Side-chain swaps in a minibinder against a Paracholeplasma NUDIX domain-containing protein

Target sequence: MRALFCPHCGTRLTEKRIGDEGLVPYCDSCKKPIFESSSVCILTMVINELNEVALLKQNYVSKDFYVFVAGYYKPGESAEDTVKREVFEEIGQTVNELKFIKSEYHERLDTLFLLYVSKVIKEPFVLSFEVDDAFWVKLPLDESLLNQKGVALMLYKAYLSYDETR

Starting binder, 84 residues: QNDRRKERLIREAERIQKAALKYYRRMHQIKQKGILVLAELGDDDDSKRVEKKIEEQFRRPNSKYEQLGERLDEVEEQLEEADD

Predicted structure:
Amino acid sequence: MRALFCPHCGTRLTEKRIGDEGLVPYCDSCKKPIFESSSVCILTMVINELNEVALLKQNYVSKDFYVFVAGYYKPGESAEDTVKREVFEEIGQTVNELKFIKSEYHERLDTLFLLYVSKVIKEPFVLSFEVDDAFWVKLPLDESLLNQKGVALMLYKAYLSYDETR
Amino acid sequence: QNDRRKERLIREAERIQKAALKYYRRMHQIKQKGILVLAELGDDDDSKRVEKKIEEQFRRPNSKYEQLGERLDEVEEQLEEADD
């Protein structure tokens, strides 16, 4: 999506040469270049004190497979704050400890995924309208529960490698 | 009289800018929801159907956003004439 107006103030963008970046969209009102950037999403496993992970059923995403908590990074907060907010909003769980695993670039979607493990104390789920169901499932997972082509499996694989390296 | 015309044009430009932010945010939300769905799909027929739906949802707000750009160009040209 190419911006025609500044996303902060709505002033029509111009173009300005910025070093070796060439001509970039520029807001004369904000005095700032407007760089196009990849999307940023968070993706987290939510694991309780009984070593169970929350699996979500979101039929609008997939009817056949489960997913983990995911969300779009929200400007104005840290990525970690986005994770905590999304976990609470989607499944009603409070993150007590958060560990970053790694980032992963998804070329097809031009999206940077930030991968996390969220540690919680087990509580009953409180689901948002976008989550059709959620389950606590004992680790290690049966990987067939996750789409082999989806980012949920990517996160689980990263988790397995991260846990081994400590 | 010229001052009144300038004031109307300035208010029009501000209205256009606010509307542009609104359509930009709508398009961004459409993209965001689409990314999360597509991220759990392979590059297959299911993902192609989702991509087509996203494009259809995107078309109208994008058209409105572009029309606001054209309208702002007209307002800015009229403001330049008012300064002459």

The site comprised the target's N-terminal loop from M1 to R12 and a second region that included Y60, V61, V67, Y72, R108, L109 and the stretch from N147 to A152. Both binder helices lay against the N-terminal loop, while the end of helix 1 and the loop after it met the second region. All structures and binding outcomes here were computed, and none came from an experiment.

Step 1 combined H28W and L36M in helix 1 with D43L in the loop. Binder H28 had grazed target M1, L36 had rested on target C41 and G71, and D43 had lain against target R108. With these swaps in place, the binder was predicted to bind more loosely, and the starting design remained the running best. No reliable pose emerged. Added bulk or the loss of an acid beside R108 may have mattered, but the swaps could not be separated.

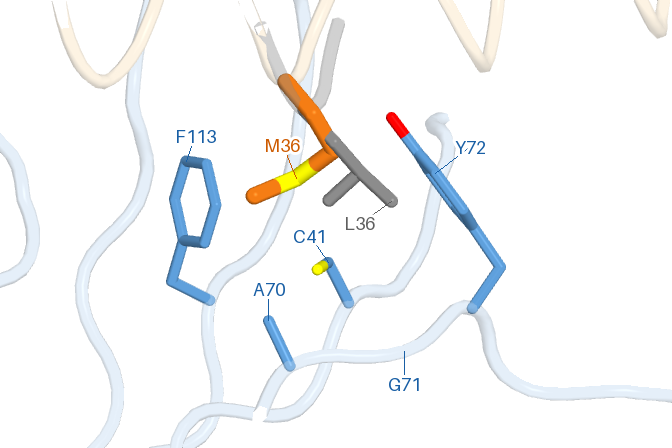
L36M near target C41, G71 and Y72, with the old side chain in gray, the new one in orange and target residues in blue. Here and below, any dashes link polar atoms that lie close in one sampled model; the description keeps to bonds found in a majority of the models.

Step 2 made the loop swap L41D, where the leucine had only brushed target V61, R108 and K149. The swap tended to worsen predicted binding and was dropped. The complex could not be modelled with confidence. Such light contacts did not explain the loss, though a charge may be poorly tolerated at this position.

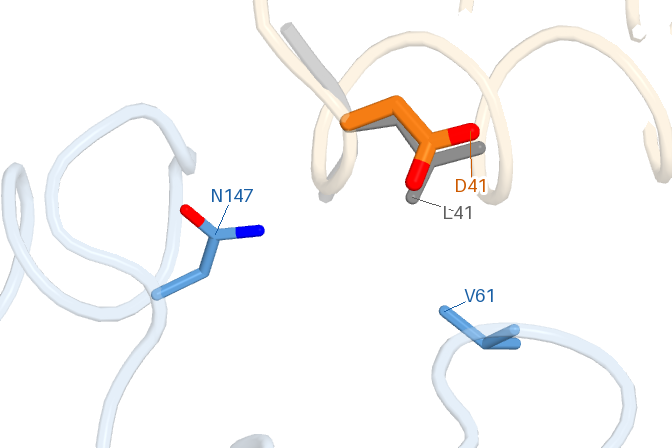
L41D with target V61 and N147.

Step 3 introduced A20G in helix 1 and F58E and L68S in helix 2. Binder A20 and L68 had packed against target F5, and F58 against target M1. Computed binding was weaker than that of the running best, which was retained. S68 still reached F5, but G20 hardly did, E58 had no stable contact, and binder Y24 lost target P7. Thinning the nonpolar cover over the N-terminal loop was a likely cause.

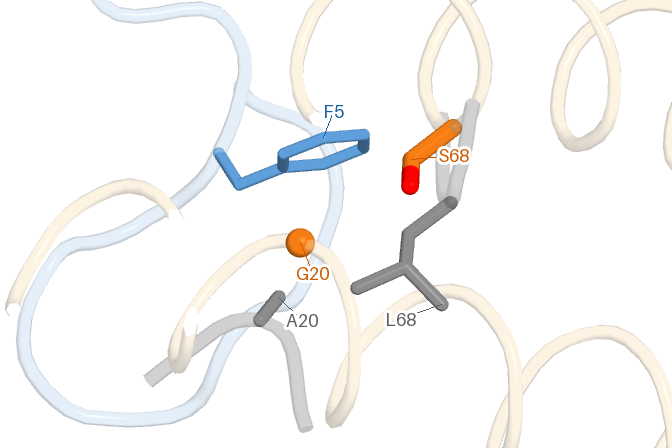
L68S and A20G beside target F5.

Step 4 paired I35T in helix 1 with L72H in helix 2. The isoleucine had contacted target T111, and the leucine target F5 and R12. This form was predicted to perform better and became the running best. T35 now lay against target L109, and H72 kept both of the leucine's partners. Binder I16 and Q17 gained contact with F5, and Q32 formed a backbone hydrogen bond with target Y72, although L36 and V37 lost some packing. The pair may have let helix 1 settle more favorably, but neither swap was tested alone.

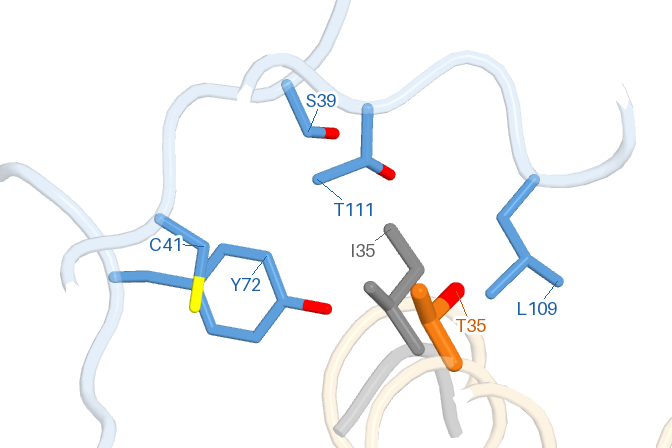
I35T among target Y72, L109 and T111.

Step 5 tested Y24W in helix 1, where the tyrosine had covered target M1, A3 and P7. The swap stabilized the modelled complex and was carried forward. W24 kept those contacts and added target R2. The broader indole ring probably covered more of this largely nonpolar stretch.

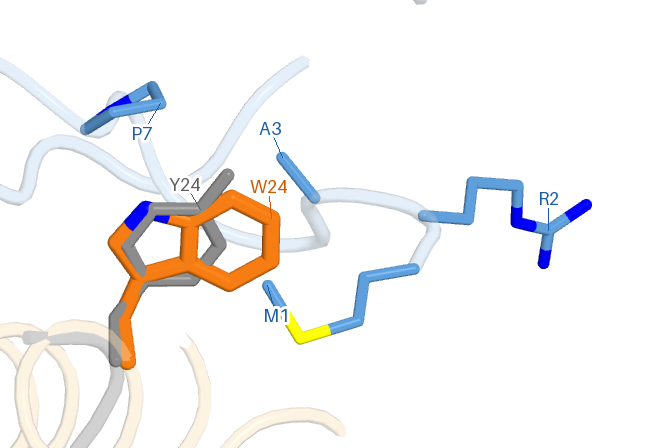
Y24W against target M1, R2, A3 and P7.

Step 6 made A20G, L21W and E40L, all in helix 1. Binder A20 had touched target F5, and L21 target P7, C9 and G10. E40 had packed against target V61, V67 and G150, with hydrogen bonds to N147 and the backbone of V151 and A152. The resulting binder was predicted to bind far more loosely and was discarded. L40 stayed against the valines without those bonds, G20 scarcely reached F5, and W21 contacted target C6, P7 and G10 while binder W24 lost P7. Crowding at position 21, a flexible glycine and lost polar contacts could each have contributed.

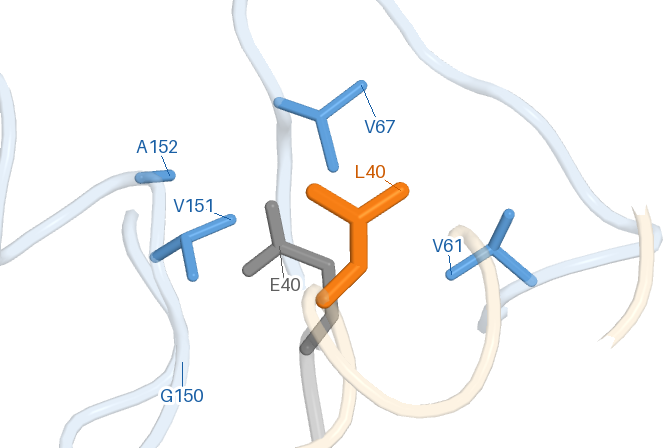
E40L near target V61, V67, V151 and A152.

Step 7 combined the reversal W24Y with G69A and D83E in helix 2. Binder W24 had spanned target M1, R2, A3 and P7, G69 had grazed target F5 and R12, and D83 had no lasting contact. Together the swaps left predicted binding about the same, and the running best stood. Y24 gave up R2, A69 packed against target L4 and F5, and E83 stayed clear. A gain from the alanine may have offset the smaller ring.

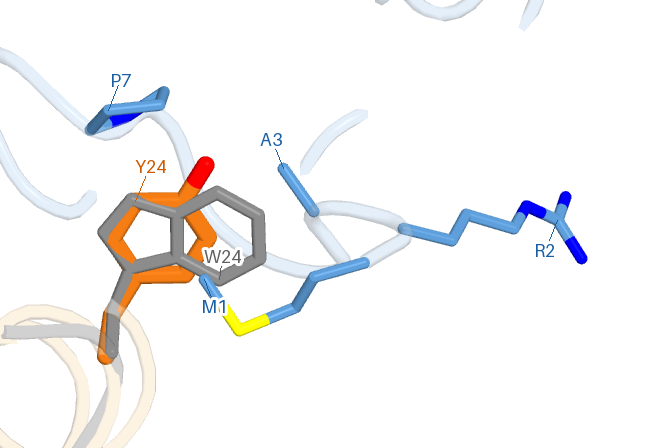
W24Y against target M1, R2, A3 and P7.

Step 8 tested E66H in helix 2, where the glutamate had made only glancing contact with target L4. Computed binding was on par with that of the running best, so the swap was not kept. H66 packed against L4, and binder K33 formed a salt bridge with target E130, but these additions apparently counted for little by themselves.

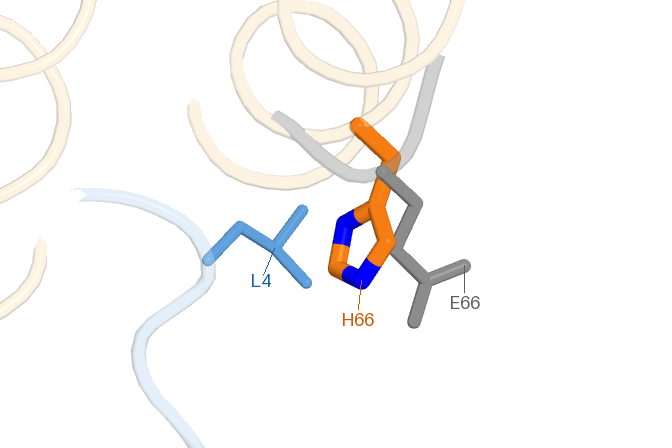
E66H beside target L4.

Step 9 made D73G in helix 2, replacing an aspartate that had formed a salt bridge with target R12. This form was predicted to perform worse than the running best and was set aside. G73 scarcely reached R12, and binder L68 lost target F5. A new backbone hydrogen bond between binder G69 and R12 did not compensate. The charge pair probably mattered, and glycine may also have loosened the helix.

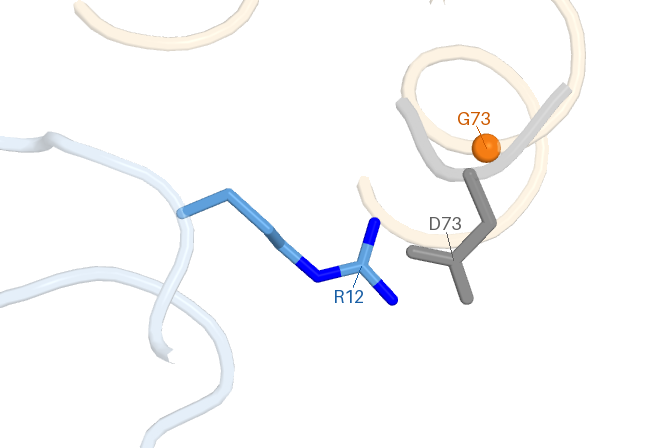
D73G beside target R12.

Step 10 brought together Q32Y in helix 1, D43R in the loop and Y65L in helix 2. Binder Q32 had packed against target Y72 with a backbone hydrogen bond, and D43 had touched target R108. Y65 had lain on target L4 and F5 and hydrogen-bonded to their backbone. The swaps were predicted to destabilize the complex greatly and were rejected. No dependable pose remained to inspect. Leucine lacks the tyrosine hydroxyl, and an arginine could repel R108, but neither explanation was tested separately.

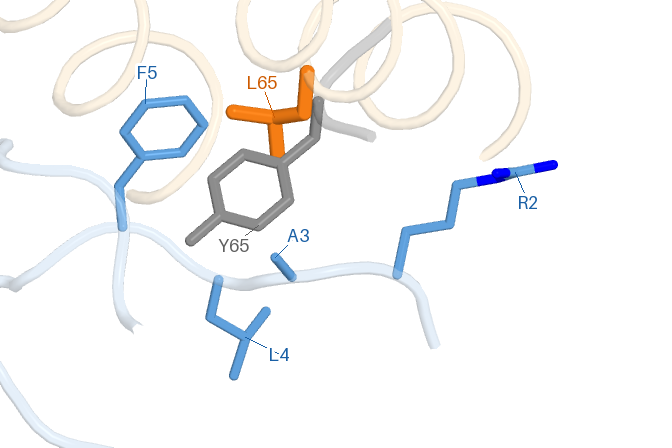
Y65L near target R2, A3, L4 and F5.

Step 11 joined H28V in helix 1 with E66H and G69A. Binder H28 had packed against target M1, while E66 had brushed target L4 and G69 had brushed target F5 and R12. With all three in place, the binder was predicted to bind more tightly, and it became the running best. V28 kept M1, H66 met L4, A69 met L4 and F5, and the salt bridge between binder K33 and target E130 reappeared. Since E66H alone had been neutral, the gain probably needed at least one of the other swaps. Alanine could both fill a small gap and steady the helix.

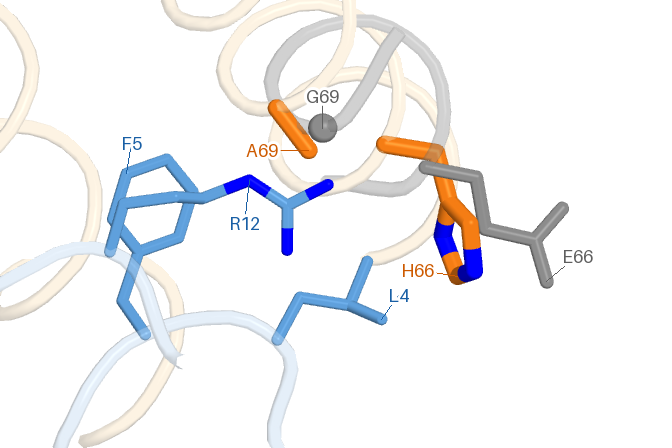
G69A and E66H near target L4, F5 and R12.

Step 12 tested A69Y, replacing the methyl group that had rested on target L4 and F5. This tended to worsen predicted binding, so the alanine stayed. Y69 kept both partners and added packing and a hydrogen bond with target R12, but binder L68 lost F5 and L21 lost target G10. The large ring may have pushed its neighbors off the target.

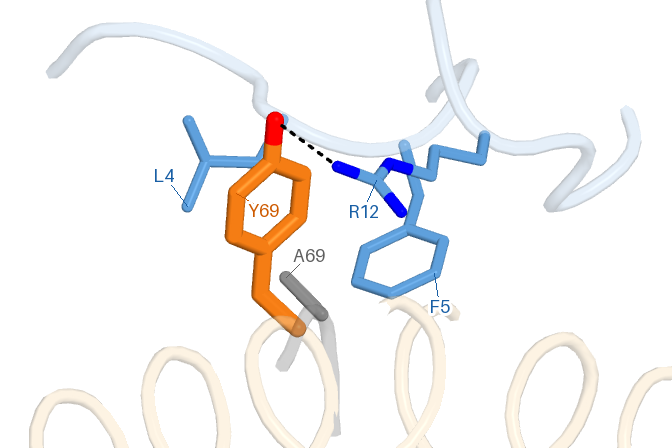
A69Y near target L4, F5 and R12.

Step 13 made S63D at a helix 2 position with no persistent target contact. Modelled binding matched that of the running best, which was kept. The aspartate also stayed clear of the target, which probably explained the lack of effect.

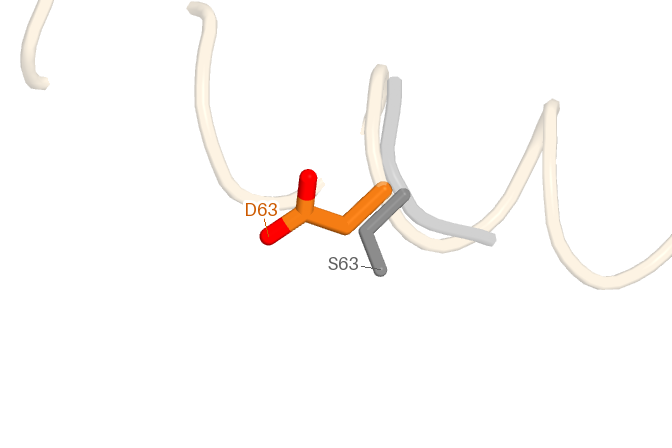
S63D, with no target residue close enough to be drawn.

Step 14 tested E40H, replacing the glutamate that had packed against target V61, V67 and G150 and hydrogen-bonded to N147, V151 and A152. This form was predicted to perform on a par with the running best and was not adopted. H40 packed against V61, V67 and V151 and kept the backbone bond with N147, but lost the bonds to V151 and A152. Those appeared replaceable, so their loss alone was unlikely to explain step 6.

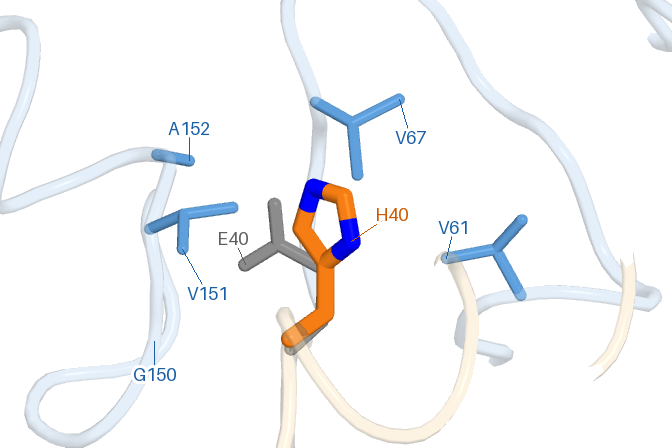
E40H near target V61, V67, V151 and A152.

Step 15 made Q32R, where the glutamine had packed against target Y72 and formed a backbone hydrogen bond with it. The swap left the computed stability of the complex about the same and was not retained. R32 preserved both interactions. Binder K33 lost its salt bridge with target E130, again suggesting that this pair contributed little.

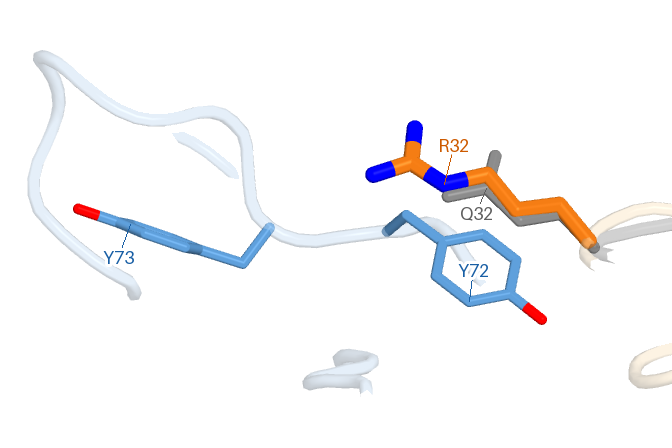
Q32R beside target Y72 and Y73.

Step 16 tried Q32H, replacing the same glutamine against target Y72. The binder was expected to bind about as before, and the glutamine stayed. H32 also kept the packing and the hydrogen bond. A bond made through the binder's backbone could plausibly survive several different side chains.

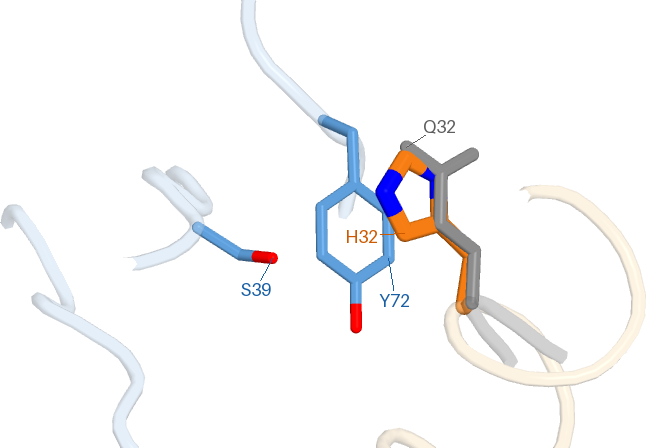
Q32H near target S39 and Y72.

Step 17 combined A20E, Q32N and L68W. Binder A20 and L68 had both packed against target F5, and Q32 against target Y72. The combination greatly worsened predicted binding and was discarded. E20 still touched F5 and formed a salt bridge with target R12, but N32 lost the backbone bond and W68 made no stable contact. Binder L21 and W24 gained F5 while I16 lost it, and Q17 lost target G10 and T11. Larger side chains around F5 may have shifted helix 1, though no swap was isolated.

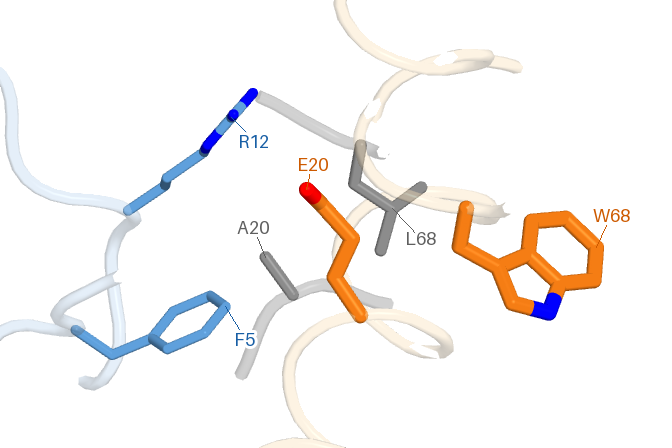
A20E and L68W near target F5 and R12.

The best design overall came from step 11 and carried Y24W, H28V, I35T, E66H, G69A and L72H. It was predicted to bind far better than the starting design, with a confidently modelled interface.

Final binder: QNDRRKERLIREAERIQKAALKYWRRMVQIKQKGTLVLAELGDDDDSKRVEKKIEEQFRRPNSKYHQLAERHDEVEEQLEEADD

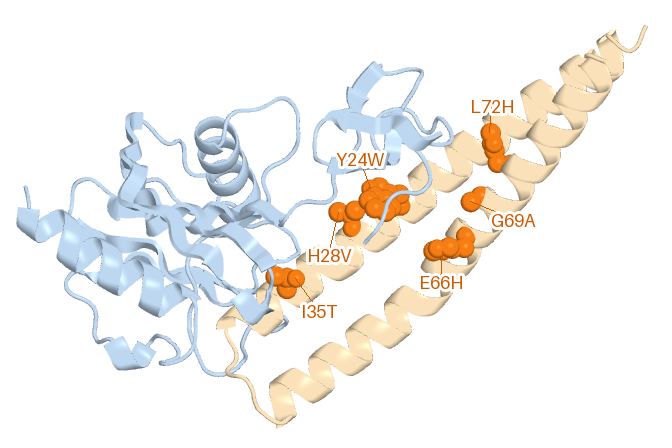
The whole final complex, with the target in pale blue, the binder in pale orange and side chains that differ from the start as orange spheres.

The predictions favored a close, mostly nonpolar fit around the target's N-terminal loop. This meant tryptophan at binder position 24 over target M1 to P7, alanine at 69 against L4 and F5, and aspartate at 73 opposite R12. Binder A20, L21, F58, Y65 and L68 completed that surface and appeared worth keeping, although they were changed only in combinations. V28, T35 and H72 were likewise supported only as parts of groups.

In the second region, the predictions accepted glutamine, arginine or histidine at binder position 32 against target Y72, and glutamate or histidine at 40 against V61 and V67. They disfavored aspartate at 41, tyrosine at 69 and glycine at 73, as well as combinations that replaced D43 or either shrank or enlarged the side chains at 20 and 68. Added contacts offered no predicted benefit when they disturbed the existing fit around target F5.